# A nanobody for the S4 domain of Lactobacillus acidophilus tyrosine–tRNA ligase

Target, the S4 RNA-binding domain: KNIVDFLVDTKIEPSKRQAREDVKNGAIYVNGDREQSVDFEVDPSSAFDGKYVIIRKGKRKYTLVTI

Starting nanobody, the first incumbent (best design so far): DVQLVESGGGLVQAGGSLRLSCAASGFTISNEIMYWGRQAPGKGREWVSGIIPLFDLLAYASSVKGRFTISRDNAKNTLYLQMNNLKPEDTALYYCVKARYRPTNPNILEWTDDYWGQGTQVTVSS

Here is the predicted structure of the unmutated complex.
Amino acid sequence: KNIVDFLVDTKIEPSKRQAREDVKNGAIYVNGDREQSVDFEVDPSSAFDGKYVIIRKGKRKYTLVTI
Amino acid sequence: DVQLVESGGGLVQAGGSLRLSCAASGFTISNEIMYWGRQAPGKGREWVSGIIPLFDLLAYASSVKGRFTISRDNAKNTLYLQMNNLKPEDTALYYCVKARYRPTNPNILEWTDDYWGQGTQVTVSS
């Protein structure tokens, strides 16, 4: 699943526009890595144990999502 | 009072190993989300490794996976980070964090940092 759709579907971001902006601006970290490509794919290969994705938004806000 | 005290840092040559400890008081670590973060001079905070007990999950940032091992000793109320095959880019102040979390829905767990320690310096020379 595309990172922008993932962030909106999980309600981490309120809209696709905001999600694209936050990714491009470097505010989004996937499993500890900053992701600035709006084309990044969230899939089992990028998940802990194939199931868990940890998103950091900004400096201190974390969300664990089960996929 | 909640306190987190990190120790075990130091100067080590590349390829070496260190074990960091985080002694916790004022709460019991066994069911808490806890993680190690690090910060190099002039850089932002980096999440390194965490324990999420609800899912029996040990998680690692890609930059340390396979080299670092997080663990804990509930009897000593202490969190550990075993760091092997250290590289100069691992140089940073390492700190442990207790998270504050709130339930949202069955597939999503949100948290923020609650308490953190002063950190222990790790310096890896080339």

Every structure and every binding outcome below was computed, not measured. Residues are numbered sequentially along each chain.

## CDR1 and CDR3, around Asn107

Problem. A candidate carries three swaps: Asn31Thr in CDR1, and Asn107Lys and Ile108Thr in CDR3. Asn31 has no steady contact with the target. Asn107 pairs backbone to backbone with the target's Thr66, and Ile108 rests against the target's Thr10. I would appreciate it if you could let me know whether this trio is predicted to improve or spoil binding to the target.

Solution. It seems to do neither; the prediction is about level, and the incumbent stays. Lys107 keeps the backbone pairing, while Thr108 leaves Thr10 for the target's Thr63 and Val65. Gains and losses may cancel, but the three swaps cannot be separated here.

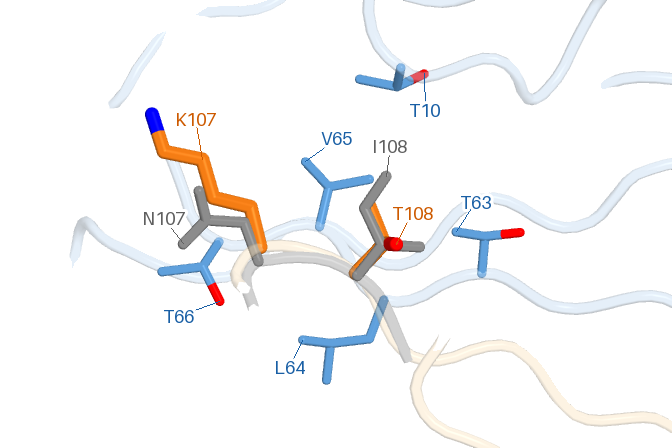
Asn107Lys and Ile108Thr, with old side chains in gray, new ones in orange and target residues, including Thr10, Val65 and Thr66, in blue. Dashes in these pictures mark polar contacts in a single prediction; the discussion ignores those that don't recur across predictions.

Problem. The next candidate makes one swap in the same incumbent, Asn107Ser. The old residue's contact is the backbone pairing with the target's Thr66. May I ask you to tell me whether the variant is predicted to bind the target less or more avidly than the incumbent?

Solution. About equally avidly, according to the model, so the incumbent stays. Ser107 has no reliably modelled position, so its contacts cannot be read. Since Asn107 meets Thr66 through its backbone, the side chain may matter little here.

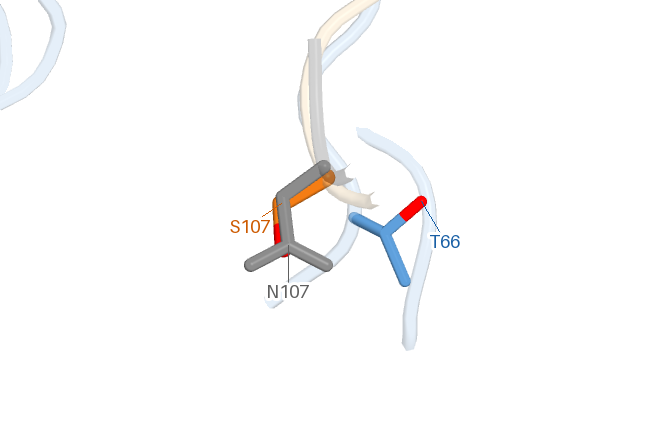
Asn107Ser, drawn with the target's Thr66.

## CDR2 and the middle of CDR3

Problem. Three swaps arrive together: Phe55Tyr in CDR2, with Asn107Lys and Trp111Tyr in CDR3. Phe55 touches the target's Tyr52 and Leu64. Asn107 pairs with Thr66 as before. Trp111 lies against the target's Ile54, Tyr62 and Leu64, and also pairs with Tyr62 backbone to backbone. What's the predicted verdict on the set?

Solution. Strongly favourable: predicted binding improves by a large margin, and all three swaps are carried forward. Tyr55 keeps both of its neighbours, and Lys107 adds side-chain contact with Thr66. Tyr111 keeps the backbone pairing but touches only Tyr62. Elsewhere, the binder's Trp47 reaches the target's Asn31, and its Asp113 settles against the target's Arg60. Tyrosine's mix of ring and hydroxyl may suit this partly polar surface, but no single swap can claim the gain.

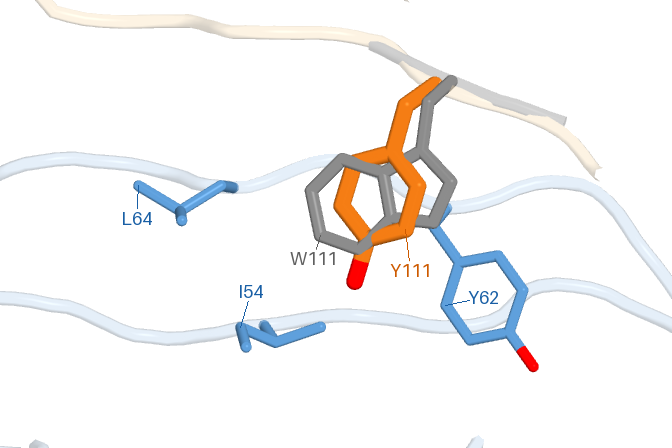
Trp111Tyr, drawn with the target's Ile54, Tyr62 and Leu64.

Problem. In the new incumbent, CDR2 takes the swap Tyr55Ile. Tyr55 contacts the target's Tyr52 and Leu64. If Tyr55Ile were adopted, would the model consider it worth keeping for binding purposes?

Solution. No, predicted binding declines with it, and Tyr55 stays. Ile55 still touches both Tyr52 and Leu64, so the list of contacts does not explain the drop. A likely reason is that isoleucine offers neither an aromatic ring nor a hydroxyl.

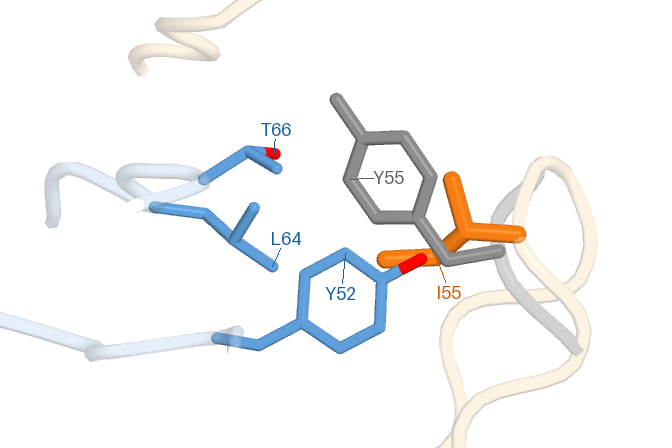
Tyr55Ile, drawn with target residues including Tyr52 and Leu64.

Problem. The swap Thr104Val falls in CDR3, at a residue with no steady contact with the target. Assess whether the variant is likely to gain or lose predicted affinity for the target.

Solution. Likely to gain affinity, by a clear step in the prediction; Val104 is carried forward. The new side chain does not touch the target steadily either, and Lys107 even loses its side-chain contact with Thr66. The contacts leave this gain unexplained.

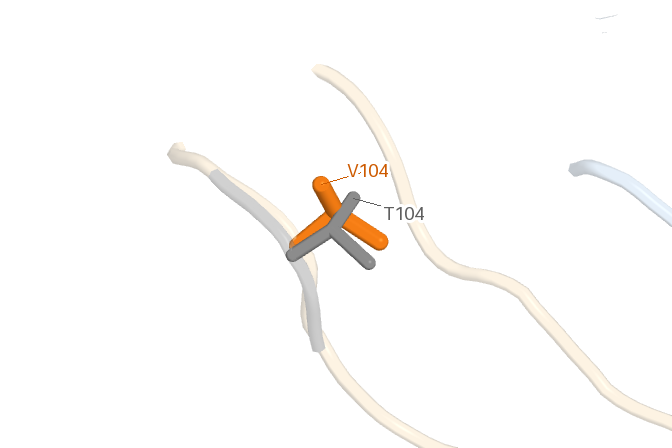
Thr104Val, at a CDR3 position with no target residue close enough to draw.

Problem. Three CDR3 swaps come together: Arg100Ile, Val104Pro and Tyr111Phe. Arg100 and Val104 have no steady target contact. Tyr111 lies against the target's Tyr62 and pairs with it through the backbone. Does the trio weaken the predicted interaction between the binder and the target?

Solution. Yes, it weakens the modelled interaction severely, and the incumbent stays. None of the three new residues is placed reliably. Proline's rigid ring could disturb the loop, but the loss cannot be assigned to any one swap.

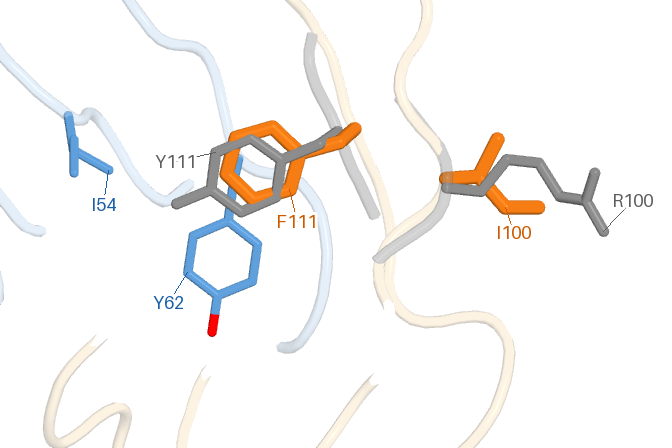
Tyr111Phe and Arg100Ile, drawn with the target's Ile54 and Tyr62.

## CDR2 near Phe48, and Leu109 in CDR3

Problem. Ala59, in CDR2, makes a small contact with the target's Phe48. The candidate's swap is Ala59Gly. I would appreciate it if you could let me know whether this substitution is predicted to improve or spoil binding to the target.

Solution. It is predicted to spoil it, and badly; Ala59 stays. The position of Gly59 is too uncertain to list new contacts. Glycine has no side chain to set against Phe48, which may be part of the reason.

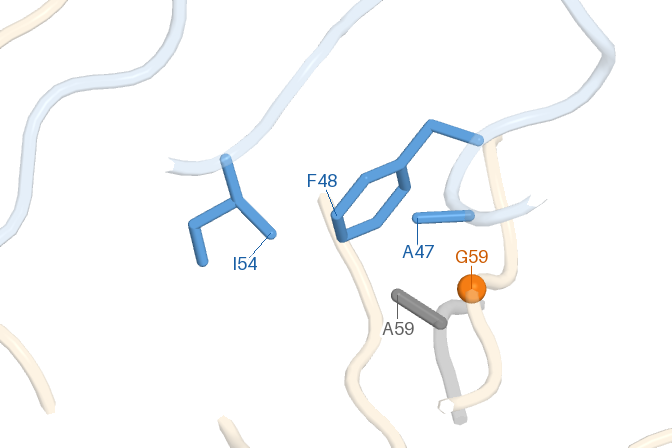
Ala59Gly, drawn with the target's Ala47, Phe48 and Ile54.

Problem. This candidate combines Tyr55Trp and Leu57Ile in CDR2 with Leu109Pro in CDR3. Tyr55 touches the target's Tyr52 and Leu64, and Leu57 touches its Phe48 and Tyr52. Leu109 pairs backbone to backbone with Leu64. May I ask you to tell me whether the variant is predicted to bind less or more avidly than the incumbent?

Solution. Far less avidly, in the model's estimate, so none of the swaps is kept. No reliable position emerges for any of the three new residues. With three changes at once, the cause stays open.

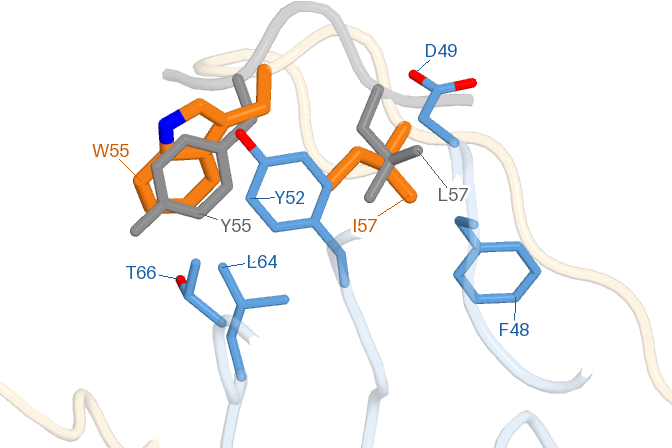
Leu57Ile and Tyr55Trp, drawn with target residues including Phe48, Tyr52 and Leu64.

Problem. Now Leu109Pro stands alone, on the same incumbent. What is at stake is Leu109's backbone pairing with the target's Leu64. What's the predicted verdict on Leu109Pro?

Solution. Unfavourable, with much weaker predicted binding; Leu109 stays. Pro109 has no dependable modelled position. Proline's ring restricts the backbone, which probably suits a backbone-paired residue poorly. This swap alone is enough for a large predicted loss, so the previous candidate says little about Trp55 or Ile57.

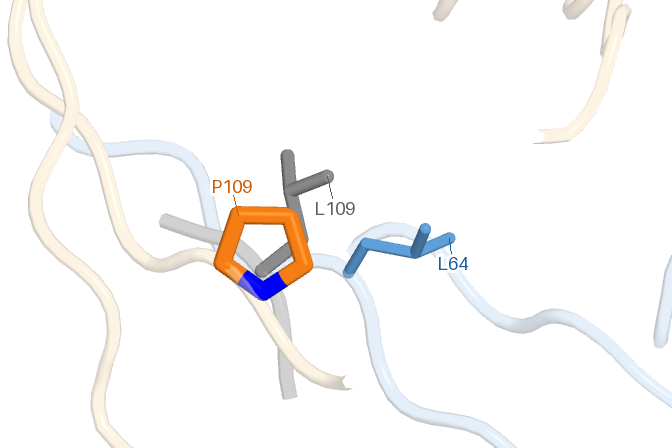
Leu109Pro, drawn with the target's Leu64.

## CDR3, from Pro103 to Ile108

Problem. Pro103 sits in CDR3 without a steady contact with the target. The swap is Pro103Leu. If it were adopted, would the model consider it worth keeping for binding purposes?

Solution. Yes, predicted binding improves with it, and Leu103 joins the incumbent. It makes no steady target contact either, so the interface does not show where the gain comes from.

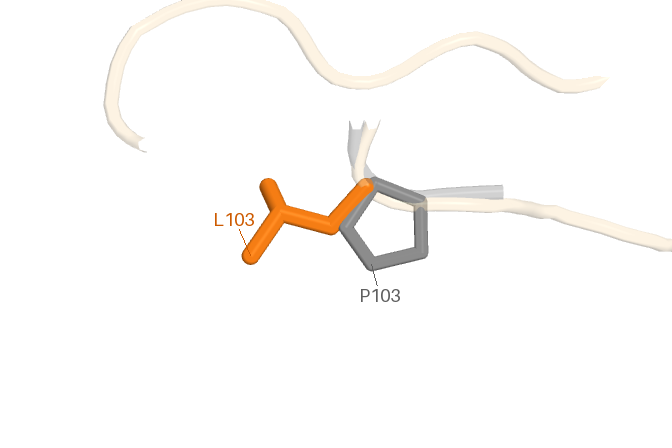
Pro103Leu, at a CDR3 position with no target residue close enough to draw.

Problem. In this incumbent, CDR3's Ile108 rests against the target's Thr10 and Val65. The swap is Ile108Val. Assess whether the variant is likely to gain or lose predicted affinity for the target.

Solution. Likely to lose affinity, by a plain margin, so Ile108 stays. Val108 gives up both neighbours and only grazes the target's Thr63 and Leu64. The binder's Tyr111 picks up Ile54, while its Arg45 comes near the like-charged Arg60. Valine is smaller than isoleucine, so it probably fills this spot less well.

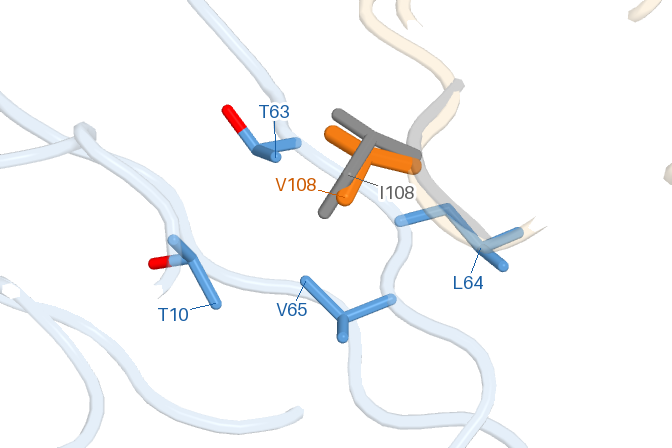
Ile108Val, drawn with target residues including Thr10 and Val65.

## The surface around Tyr62 and Arg60

Problem. Three swaps are spread over the CDRs: Tyr35Phe in CDR1, Ile52Val in CDR2 and Tyr111Arg in CDR3. Tyr35 hydrogen-bonds to the target's Tyr62 and lies against it. Ile52 touches Leu64. Tyr111 contacts Tyr62 and pairs with its backbone. Does the trio weaken the predicted interaction between the binder and the target?

Solution. Yes, the model shows it much weakened, and the incumbent stays. The new residues cannot be placed with any certainty. Any of the three could be responsible.

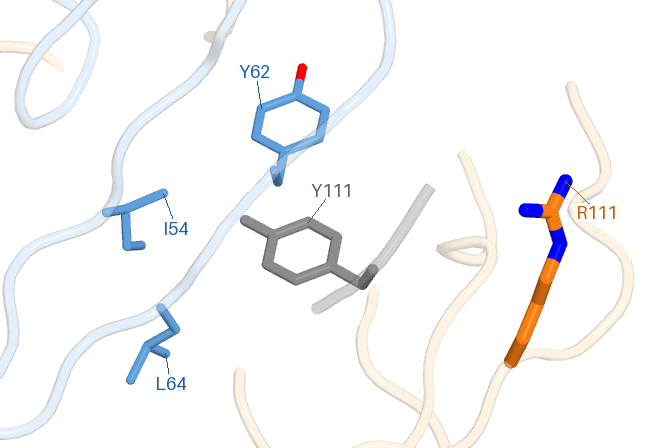
Tyr111Arg laid onto the earlier design's pose, with the target's Ile54, Tyr62 and Leu64.

Problem. Tyr111Arg is now tried by itself. The old tyrosine's partner is the target's Tyr62, through both side-chain contact and backbone pairing. I would appreciate it if you could let me know whether this substitution is predicted to improve or spoil binding to the target.

Solution. It is predicted to spoil it, again by a large margin; Tyr111 stays. Arg111 has no trustworthy position. The likely trouble is charge: arginine replaces an aromatic ring with a positive group, and the target already has Arg60 and Lys61 next to Tyr62.

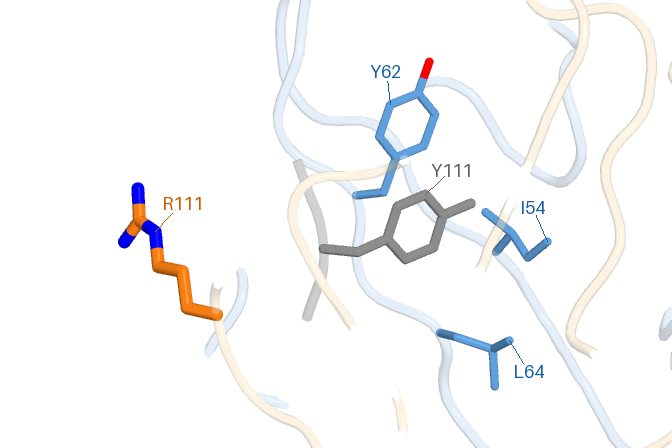
Tyr111Arg alone, laid onto the earlier design's pose, with the target's Ile54, Tyr62 and Leu64.

Problem. Asp113, late in CDR3, lies against the target's Arg60 and forms a salt bridge with it. The swap is Asp113Gly. May I ask you to tell me whether the variant is predicted to bind the target less or more avidly than the incumbent?

Solution. Far less avidly, by prediction, so Asp113 stays. Gly113 has only a faint contact with Arg60. The binder's Glu110 gains a salt bridge with the target's Lys61, but Tyr35 and Thr112 lose their hydrogen bonds to Tyr62 and to the backbone of Arg60. Removing the negative charge opposite Arg60 is the likeliest cause.

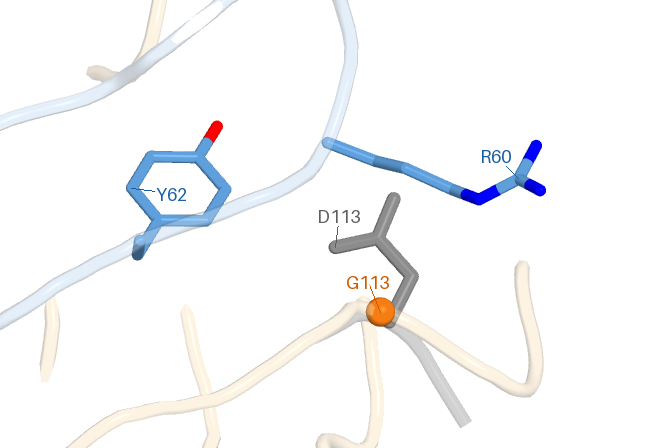
Asp113Gly, drawn with the target's Arg60 and Tyr62.

Problem. CDR1's Tyr35 hydrogen-bonds to the target's Tyr62 and lies against it. The swap is Tyr35Trp. What's the predicted verdict?

Solution. Favourable: predicted binding improves, and Trp35 is carried forward. The hydrogen bond goes, but the contact with Tyr62 remains. Trp47 loses its contacts with Ile54 and Tyr62, and Arg100 comes near the like-charged Arg60. Tryptophan's larger aromatic surface may more than repay these losses.

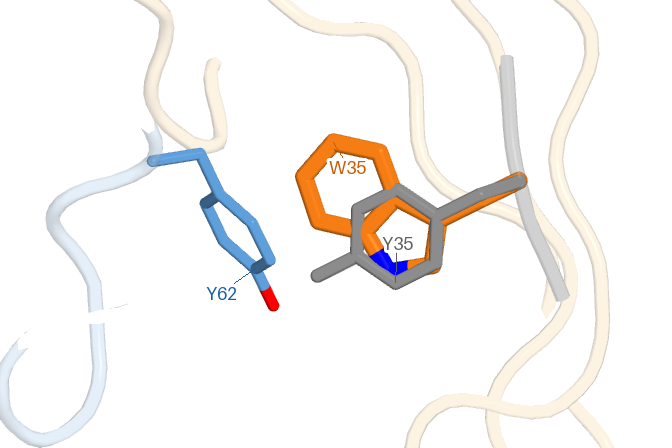
Tyr35Trp, drawn with the target's Tyr62.

Problem. Thr112, in CDR3, uses its side chain to hydrogen-bond to the backbone of the target's Arg60. The swap is Thr112Val. If it were adopted, would the model consider it worth keeping for binding purposes?

Solution. No, predicted binding declines sharply with it, and Thr112 stays. Val112 has no steady target contact. Tyr55 loses Leu64 and Ile108 loses Val65, while Arg45 gains a backbone hydrogen bond to Arg56 and Trp47 regains Ile54. Valine is close to threonine in size but has no hydroxyl, so the lost hydrogen bond is a plausible cause.

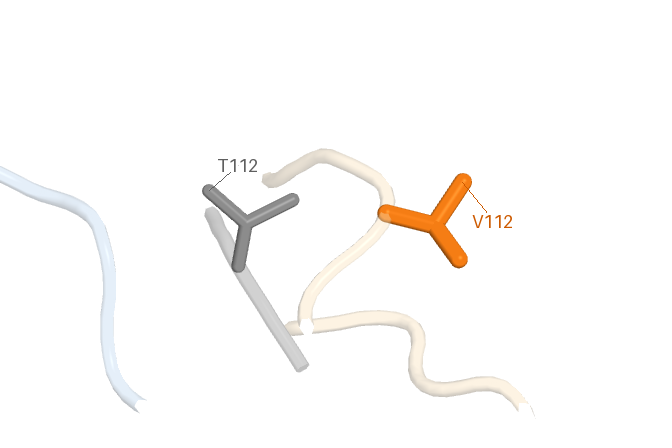
Thr112Val, with the old binder laid onto the new pose and no target residue close enough to draw.

## The best design and what this target wants

The best design overall is the incumbent that gained Tyr35Trp. It also carries Phe55Tyr, Pro103Leu, Thr104Val, Asn107Lys and Trp111Tyr, and its predicted binding is far better than the starting design's.

Final design: DVQLVESGGGLVQAGGSLRLSCAASGFTISNEIMWWGRQAPGKGREWVSGIIPLYDLLAYASSVKGRFTISRDNAKNTLYLQMNNLKPEDTALYYCVKARYRLVNPKILEYTDDYWGQGTQVTVSS

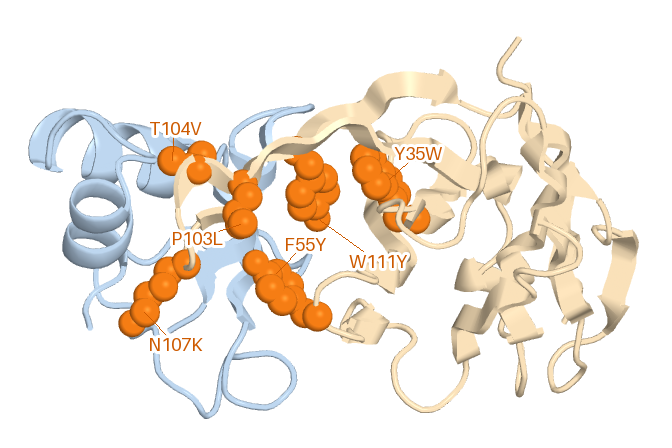
The whole final complex, with the target in pale blue, the binder in pale orange and the side chains that differ from the start as orange spheres.

The predictions favor aromatic side chains facing the target's Tyr62: tryptophan at 35 and tyrosine at 111. Arginine at 111 is heavily disfavored. Phenylalanine at either position was tried only alongside other swaps, so its own effect is unknown.

Beside Arg60, they favor a negative charge at 113 and a hydroxyl-bearing side chain at 112. Glycine at 113 and valine at 112 are both predicted to be costly.

In CDR2, they favor tyrosine over isoleucine at 55, against Tyr52 and Leu64, and alanine over glycine at 59, beside Phe48. Whether tyrosine beats the original phenylalanine at 55 was never tested alone. Leu57 supports the same area, but its replacement was never isolated.

Along CDR3, position 109 should keep its backbone pairing with Leu64 and avoid proline. Position 108 favors isoleucine over the smaller valine; threonine there appeared only within a mixed set that came out level. Position 107 seems tolerant: serine was predicted about equal to asparagine, and lysine came only in company.

Finally, leucine at 103 and valine at 104 are favored although neither touches the target steadily. Positions outside the direct contacts deserve testing too, even when the interface cannot say why they help.